User: The target is a bacterial DUF493 domain-containing protein: MYQNKRTKDFYSRFLENLKFSQSWPGPYMFKFILKGNDIQTNRLKLLFLDMNPVFSIKKSSNNRFLSLSIKVTMNSPEEVITIYKQVSKFKGVITL

The starting binder is an antibody Fv: VH: EVQLVQSGAEVKKPGASVKVSCKASGYTDDDYIMHWVRQAPGQGLEWIGGIIPVFDIAFYRRKFQGRVTMTADTSTSTVYMELSSLRSEDTAVYYCARASLNHFYYFQYWGQGTLVTVSS VL: DVQVTQSPSSLSASVGDRVTITCRSSQSPGFGPGSSSTSWYLHKPGKAPQLLIYEASNRASGVPDRFSGSGSGTDFTLTISSLQPEDFATYYCQQAYDFRTTFGQGTKVEIK

Backbone model:
Amino acid sequence: MYQNKRTKDFYSRFLENLKFSQSWPGPYMFKFILKGNDIQTNRLKLLFLDMNPVFSIKKSSNNRFLSLSIKVTMNSPEEVITIYKQVSKFKGVITL
Amino acid sequence: EVQLVQSGAEVKKPGASVKVSCKASGYTDDDYIMHWVRQAPGQGLEWIGGIIPVFDIAFYRRKFQGRVTMTADTSTSTVYMELSSLRSEDTAVYYCARASLNHFYYFQYWGQGTLVTVSS
Amino acid sequence: DVQVTQSPSSLSASVGDRVTITCRSSQSPGFGPGSSSTSWYLHKPGKAPQLLIYEASNRASGVPDRFSGSGSGTDFTLTISSLQPEDFATYYCQQAYDFRTTFGQGTKVEIK
């Protein structure tokens, strides 16, 4: 119960910041860092399948890490929060 | 083992910019984040932001957004932090601090600090 | 941004005393990115900060056994079991969220 309240407080503040930072609908850039794992990368891409996304991938030396950037037009800041909630269930994904 | 060596002290006037360098030596790879942390006189540590050089991705505390730019030169293992529109409250010791991407929550290696003084 | 509050802001102690410093964050690191993301640093004037404890309870290399960390959720504690002369310094907790981080305001540990 305490953890659920803290999680709701975090996303509520994040939502307020998103509303203030830009107009909606509007372009949004998601950026993630992962350990080199094509399966996990493909799973993340599937979250955006129907949103006409533009993907950009860079890999570190030795392929231990990669960055995934996703440019997409989001209809609302609430949709952005929904994506972050879905991504939070992935292991080893670092949100920028 | 990594050593971080920062550029020397700077004295600046209000409205100017300062660019501090942080060069890594010793054992290094490109799987790191370079953070910047400052301490004004009589104040605590304040995180400014960081950069992941291999991805050319920088991120800043919102307070500094618009005034700070972090860049990297991977060929020389050097990271730069530039702070513009300086004010007297920007007088501080500026530290670079290195974290591994694999263990990115804490800063194992710190530079020696660079004193930036902003005065008329 | 995460708010991080240390308690106390300062304290006076003698060599040999047990010292306890607490750190409370406005958000749990176990939600969203990262868990067990509290770290503790020692800072003396004219020197770079030194990592003492990472991921709430792990001592960094070369840190004496008298330093220990504990806690979970939003409440964390640094304990110095028997204060030594070199331990008079300012202590900072650090809460990380994503790649972003916030330091507490610091706790100055003074002699007497």
């Amino acid at each position: 119960m305490y953890q659920n309240k803290r999680t709701k407080d975090f996303y509520s503040r994040f939502l307020e910041n998103l509303k203030f930072s830009q107009s909606w609908p509007g372009p949004y850039m998601f950026k993630f860092i992962l350990k080199g794992n094509d399966i996990q990368t493909n799973r993340l891409k599937l979250l955006f399948l129907d949103m006409n996304p533009v993907f950009s991938i860079k890999k570190s030396s030795n392929n231990r890490f990669l960055s995934l950037s996703i440019k997409v037009t989001m209809n609302s800041p609430e949709e952005v929060i929904t994506i972050y909630k879905q991504v939070s269930k992935f292991k080893g994904v670092i949100t920028l | 083992e990594v050593q971080l060596v920062q550029s020397g002290a700077e004295v600046k006037k209000p409205g100017a910019s300062v660019k501090v360098s942080c060069k890594a030596s010793g054992y290094t790879d490109d799987d790191y984040i370079m953070h910047w942390v400052r301490q004004a006189p009589g104040q605590g540590l304040e995180w400014i932001g960081g950069i992941i050089p291999v991805f050319d991705i920088a991120f800043y505390r919102r307070k500094f957004q618009g005034r700070v730019t972090m860049t990297a030169d991977t060929s020389t293992s050097t990271v730069y932090m530039e702070l513009s529109s300086l004010r007297s409250e920007d007088t501080a010791v500026y530290y670079c601090a290195r974290a591994s991407l694999n263990h990115f929550y804490y800063f194992q290696y710190w530079g020696q600090g660079t004193l930036v003084t902003v005065s008329s | 941004d995460v708010q991080v509050t240390q308690s106390p802001s300062s304290l006076s102690a003698s060599v040999g005393d047990r010292v306890t410093i607490t750190c409370r964050s406005s958000q749990s690191p176990g939600f969203g990115p990262g868990s067990s993301s509290t770290s503790w640093y020692l800072h003396k004037p004219g020197k770079a900060p030194q990592l003492l404890i990472y991921e709430a309870s792990n001592r960094a290399s070369g840190v004496p056994d008298r330093f220990s960390g504990s806690g979970s959720g939003t409440d964390f504690t640094l304990t110095i079991s028997s204060l030594q002369p070199e331990d008079f310094a300012t202590y900072y907790c650090q809460q990380a969220y994503d790649f972003r981080t916030t330091f507490g305001q610091g706790t100055k540990v003074e002699i007497k």

Where do they meet?

Model: All structures and binding effects here are predictions, not measurements, and may be mistaken. H: and L: mark the antibody's heavy and light chains, and target residues have no prefix. Numbering runs sequentially along each chain rather than following an antibody scheme.

The heavy chain covers most of the site. CDR-H1 brings aspartates to the target loop containing Ser60, Ser61 and Arg64. CDR-H2 lies against the flanking strands, Ile33 and Leu96, while CDR-H3 touches Phe65 and Ile94. On the light chain, CDR-L3 meets the hydrophobic group of Ile33, Ile94 and Leu96, and the CDR-L1 backbone hydrogen-bonds to Arg6. Each trial is compared with the incumbent, the best design so far.

User: What does H:F55S do in the first trial?

Model: H:Phe55, in CDR-H2, nestles against Ile33, Lys58, Lys59, Ser60, Phe65, Leu66 and Ser67, and its backbone hydrogen-bonds to Lys58. The serine variant is predicted to bind far worse, so the starting design stays. No reliable pose emerges, probably because a small polar side chain cannot replace the surface that the ring buries.

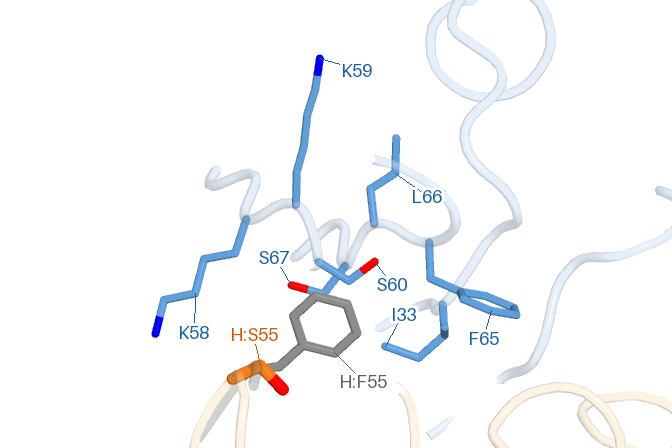
H:F55S is overlaid on the earlier pose, with the old side chain gray, the new one orange, and target residues Ile33, Lys58 to Ser60 and Phe65 to Ser67 blue. Dashes in these pictures mark polar contacts in a single prediction; the discussion ignores those that don't recur across predictions.

User: What about H:N102E?

Model: H:Asn102, in CDR-H3, rests against Phe65. With glutamate the modelled interface improves, and this variant becomes the incumbent. H:Glu102 keeps the Phe65 contact and adds salt bridges to Lys35 and Arg64, while L:Phe31 gains contact with Tyr84. A longer, negatively charged side chain likely suits these basic neighbours.

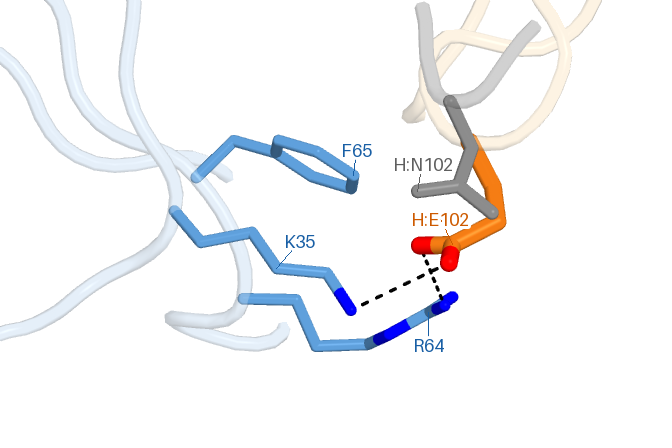
H:N102E is shown with target residues Lys35, Arg64 and Phe65.

User: How does H:I52V fare?

Model: H:Ile52, in CDR-H2, only grazes Ile33 in the incumbent. The mutation scores about the same and is not kept. Valine grazes Ile33 too, suggesting that the extra carbon contributes little. Elsewhere, L:Phe31 loses its contacts with Phe14, Tyr84 and Thr95 at no evident cost.

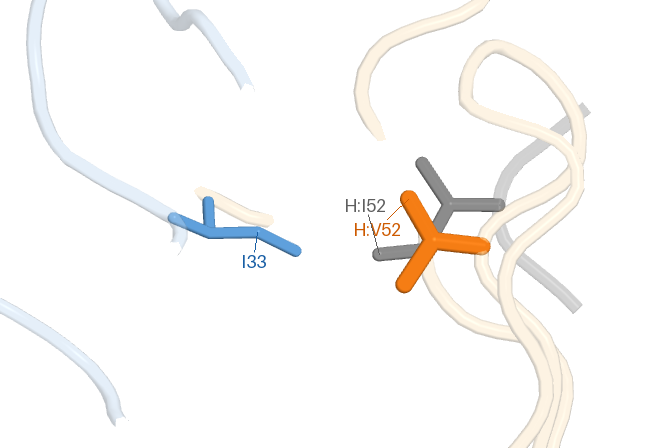
H:I52V appears beside the target's Ile33.

User: And H:D31Q?

Model: H:Asp31, in CDR-H1, hydrogen-bonds to Ser60 and Asn62, forms a salt bridge with Arg64 and touches Phe65. Predicted binding is essentially unchanged, so aspartate stays. Glutamine lies against Ser60, Arg64 and Phe65 and hydrogen-bonds to Arg64, which may make up for the lost interactions.

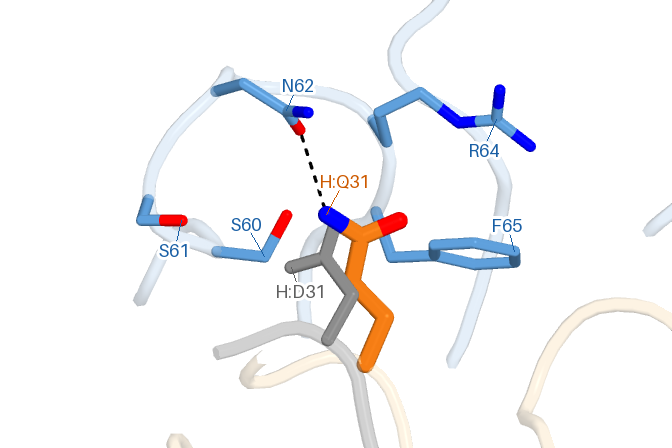
H:D31Q is drawn among target residues Ser60, Ser61, Asn62, Arg64 and Phe65.

User: What happens with H:D31S at the same position?

Model: This replaces the same aspartate, with its polar links to Ser60, Asn62 and Arg64. The variant scores level with the incumbent and is set aside. Serine retains only the Phe65 contact, and L:Phe31 again leaves Phe14, Tyr84 and Thr95, but H:Asp29 picks up a salt bridge to Arg64. Both substitutions suggest that the charge at H:31 is dispensable, perhaps because other acidic residues can reach Arg64.

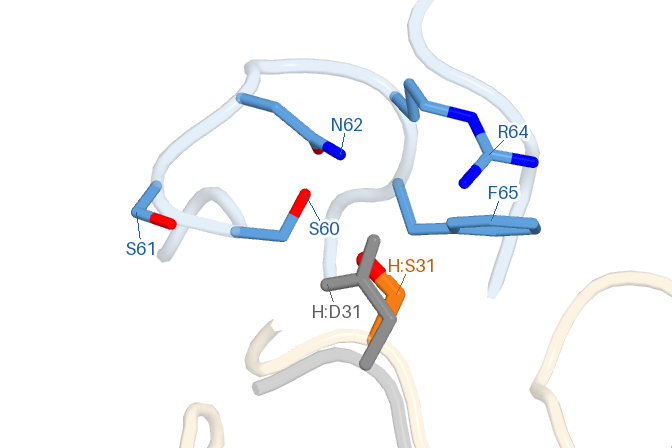
H:D31S is shown with the target's Ser60 to Asn62, Arg64 and Phe65.

User: What comes of H:F104L?

Model: H:Phe104, in CDR-H3, leans on Ile94. The modelled interface holds steady, and the incumbent remains. Leucine also reaches Ile94, so this contact does not appear to need an aromatic ring.

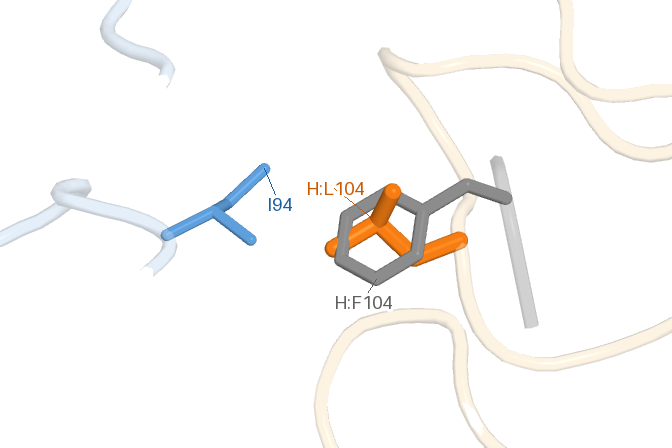
H:F104L sits next to target residue Ile94.

User: How about H:E102P?

Model: H:Glu102 pairs with Lys35 and Arg64 and touches Phe65. Proline scores far below it and is rejected. The variant cannot be placed on the target with confidence. Proline removes the charge and restricts the backbone, so it may both break the salt bridges and distort CDR-H3.

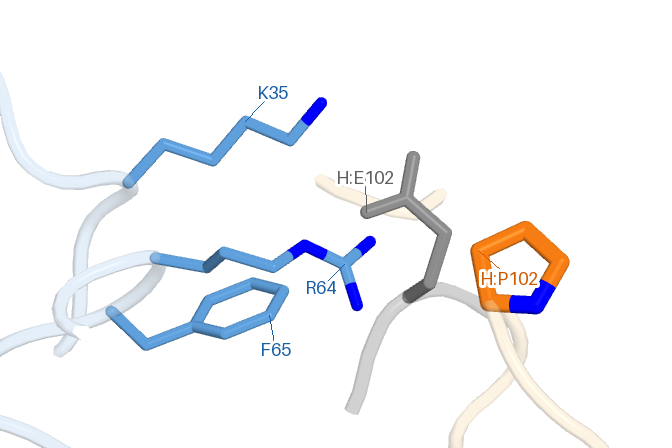
H:E102P is superimposed on the earlier pose near the target's Lys35, Arg64 and Phe65.

User: What does the trial of H:F55W show?

Model: H:Phe55 sits between Ile33 and the stretches Lys58 to Ser60 and Phe65 to Ser67. With tryptophan the modelled interface deteriorates sharply, so phenylalanine is retained. The pose is too uncertain for new contacts to be assigned. Since both serine and a larger aromatic fare badly, the site probably depends on a close match in size and shape.

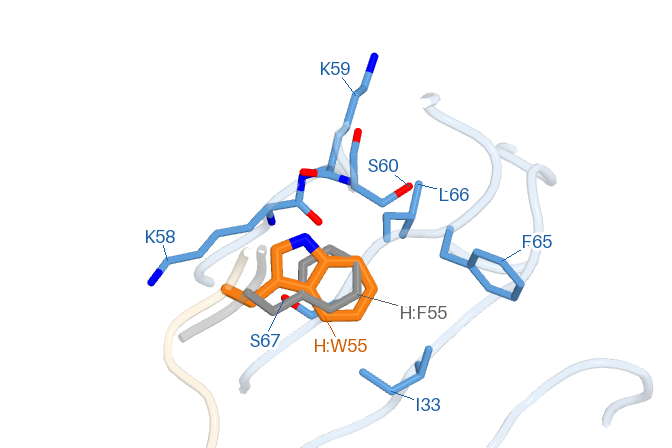
H:F55W is displayed with target residues Ile33, Lys58 to Ser60 and Phe65 to Ser67.

User: On the light chain, what does L:F99V do?

Model: L:Phe99, in CDR-L3, contacts Ile33, Ile94 and Leu96. The valine variant is predicted to bind better, and the mutation joins H:N102E in the incumbent. Valine touches only Ile94, and L:Phe31 loses Phe14, Tyr84 and Thr95. The contacts do not explain the gain, though a smaller side chain might be easier to accommodate.

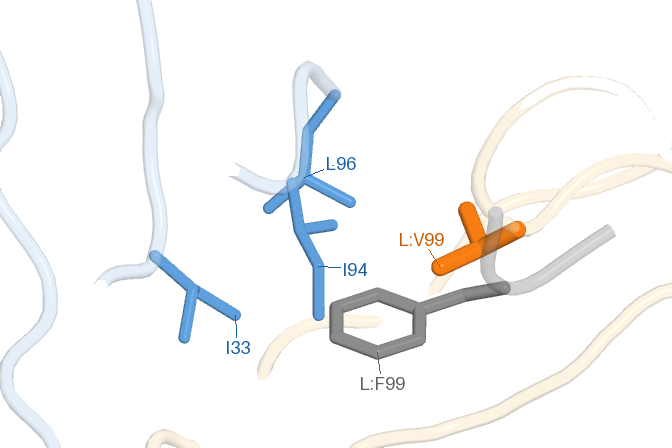
L:F99V is shown against the target's Ile33, Ile94 and Leu96.

User: And L:F31Y?

Model: L:Phe31, in CDR-L1, now just brushes Phe10. Tyrosine scores on a par with it and is not adopted. The new ring sits more fully against Phe10, but that contact seems to add little.

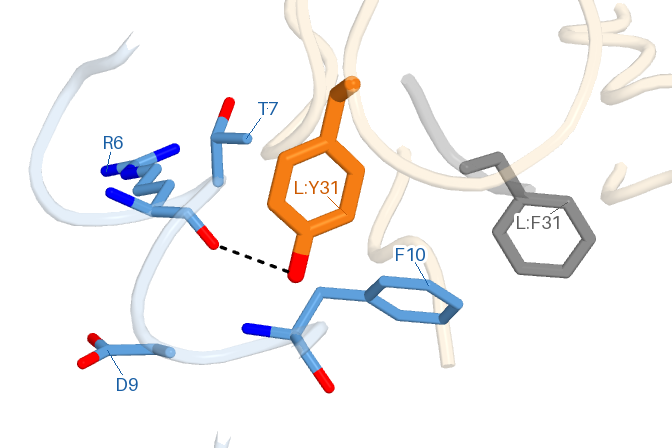
L:F31Y appears with target residues Arg6, Thr7, Asp9 and Phe10, with the old binder laid onto the new pose.

User: What is the effect of L:D98S?

Model: L:Asp98, in CDR-L3, lies against Ile94 and Thr95 and hydrogen-bonds to the Thr95 backbone. Serine scores above the incumbent and is carried forward. It keeps that hydrogen bond without the other contacts. Meanwhile H:Asp29 gains a salt bridge to Arg64, L:Phe31 meets Thr95, and L:Pro33 leaves Phe10. A small neutral residue may satisfy the backbone without the cost of holding a charge near hydrophobic Ile94, although the shifts elsewhere could also contribute.

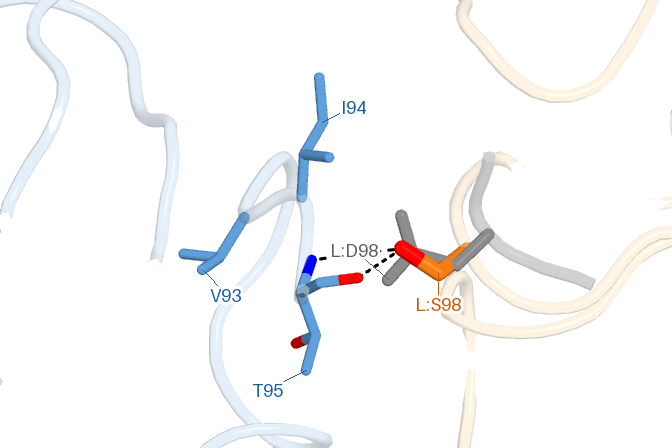
L:D98S is drawn beside the target's Val93, Ile94 and Thr95.

User: How does L:G32Y turn out?

Model: L:Gly32, in CDR-L1, makes only marginal contact with Ser88. Predicted binding hardly moves, and glycine stays. Tyrosine rests on Phe10, while L:Val99 regains contact with Ile94 and L:Phe31 loses Thr95. Once more, a ring against Phe10 brings no apparent net benefit.

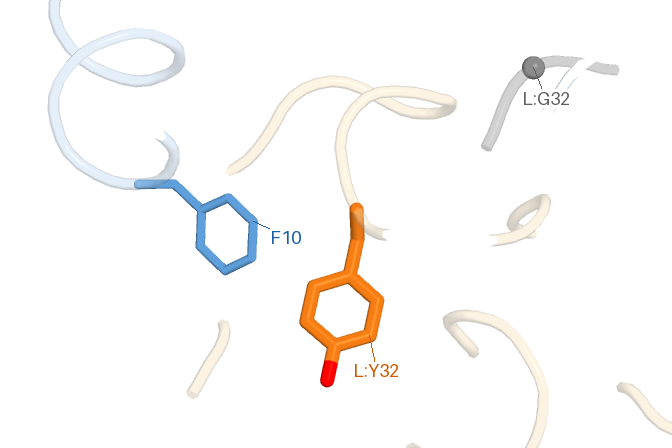
L:G32Y is shown near the target's Phe10, with the old binder superimposed on the new pose.

User: What about H:D30N?

Model: H:Asp30, in CDR-H1, hydrogen-bonds to Ser61. The modelled interface is about as good with asparagine, which leaves the incumbent in place. H:Asn30 only skims Ser61, and again L:Val99 gains Ile94 as L:Phe31 loses Thr95. The Ser61 hydrogen bond seems to matter little, perhaps because water can replace it.

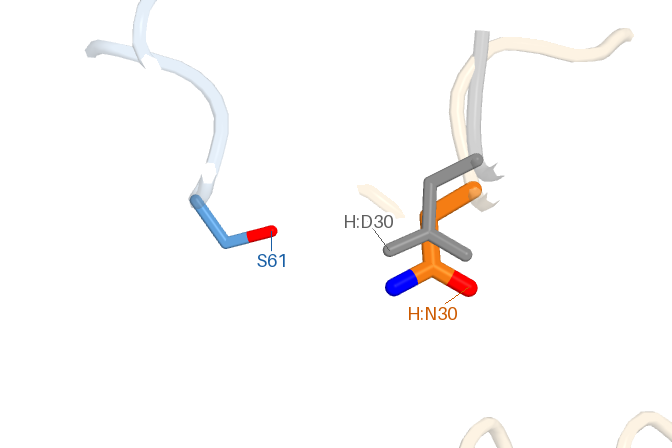
H:D30N appears alongside target residue Ser61.

User: What does H:E102L change?

Model: In this incumbent, H:Glu102 lies along Lys35 and forms a salt bridge with it. The leucine variant is predicted to bind worse and is dropped. Leucine makes only glancing contact with Lys35 and Phe65. Glutamate's advantage over asparagine, proline and leucine points to charge pairing as its likely contribution.

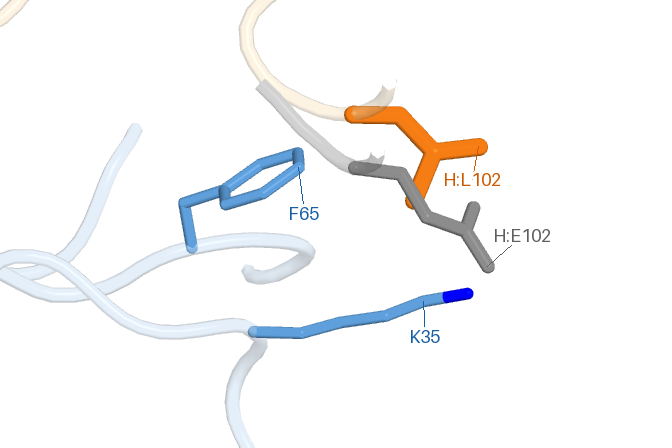
H:E102L is pictured with the target's Lys35 and Phe65.

User: And H:F104T?

Model: H:Phe104 still rests on Ile94. Threonine scores much the same and is not taken up. It scarcely reaches Ile94, but H:Ile52 now touches Leu96, and hydrogen bonds form from H:Asp31 to Ser60 and from L:Gln27 to Arg13. These may compensate, though the leucine result also suggests a tolerant position.

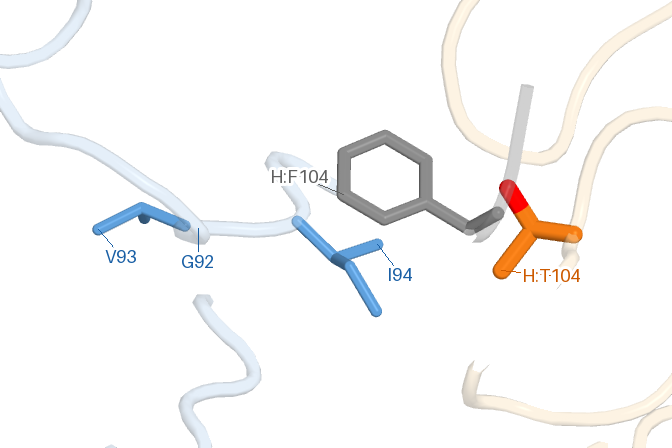
H:F104T is shown by target residues Gly92, Val93 and Ile94.

User: How does H:L101W compare?

Model: H:Leu101, in CDR-H3, sits against Phe65. The tryptophan variant scores far below the incumbent and is discarded. It has no dependable pose to inspect, but the bulky indole plausibly crowds a space that accommodates leucine.

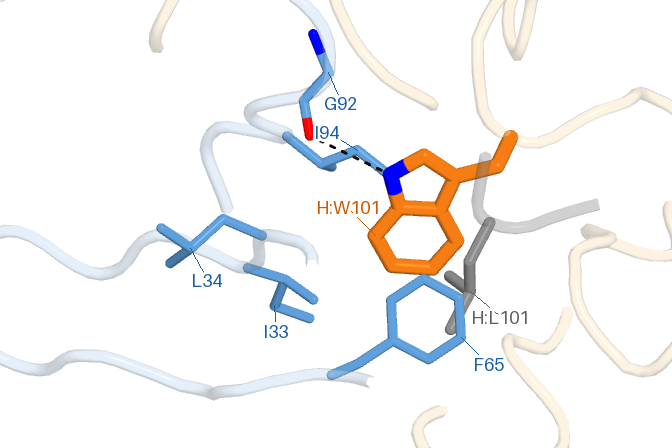
H:L101W is drawn among the target's Ile33, Leu34, Phe65, Gly92 and Ile94.

User: What happens with H:V54N?

Model: H:Val54, in CDR-H2, touches Ser60. The modelled interface deteriorates, so valine stays. Asparagine keeps the Ser60 contact and adds a hydrogen bond to the Ser61 backbone, while L:Phe31 loses Thr95. The new bond may not repay the cost of stripping water from a polar amide beside H:Phe55.

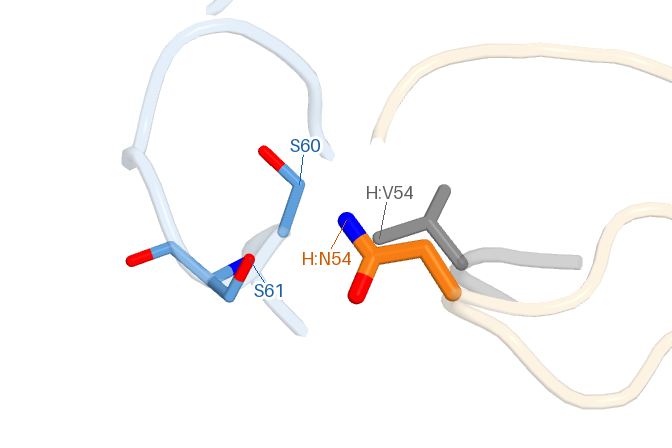
H:V54N appears with target residues Ser60 and Ser61.

User: Which design comes out best overall?

Model: The variant combining H:N102E, L:F99V and L:D98S is predicted to bind far better than the start, although confidence in its modelled interface is only moderate.

Its sequence is: VH: EVQLVQSGAEVKKPGASVKVSCKASGYTDDDYIMHWVRQAPGQGLEWIGGIIPVFDIAFYRRKFQGRVTMTADTSTSTVYMELSSLRSEDTAVYYCARASLEHFYYFQYWGQGTLVTVSS VL: DVQVTQSPSSLSASVGDRVTITCRSSQSPGFGPGSSSTSWYLHKPGKAPQLLIYEASNRASGVPDRFSGSGSGTDFTLTISSLQPEDFATYYCQQAYSVRTTFGQGTKVEIK

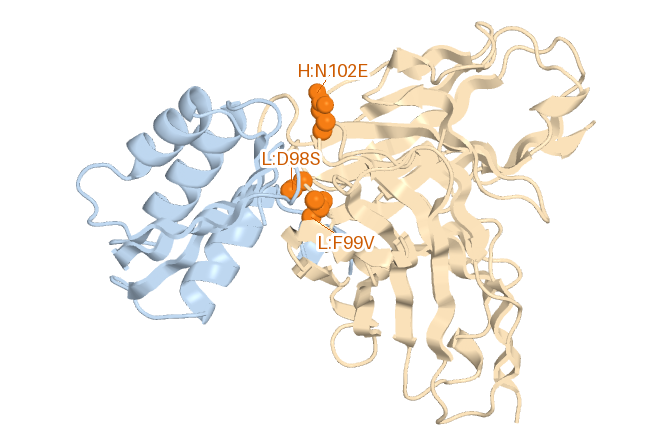
The whole final complex has the target in pale blue and the binder in pale orange, with side chains that differ from the start as orange spheres.

User: What does this target want from a binder?

Model: The predictions favor a closely fitted hydrophobic centre. That means phenylalanine at H:55 against Ile33 and the strands around Lys58 and Phe65, leucine at H:101 on Phe65, and valine at H:54 beside Ser60. Next to this centre, they favor glutamate at H:102 to pair with Lys35. In CDR-L3 they prefer smaller residues: valine at L:99 near Ile94, and neutral serine at L:98 to hydrogen-bond with the Thr95 backbone.

Positions H:30, H:31, H:52, H:104, L:31 and L:32 tolerate the mutations tried, without gaining from them. The predictions argue against tryptophan at H:55 or H:101, serine at H:55, asparagine at H:54, and trading the charge at H:102 for leucine or especially proline. Fit and well-placed charge appear to count for more than added contacts.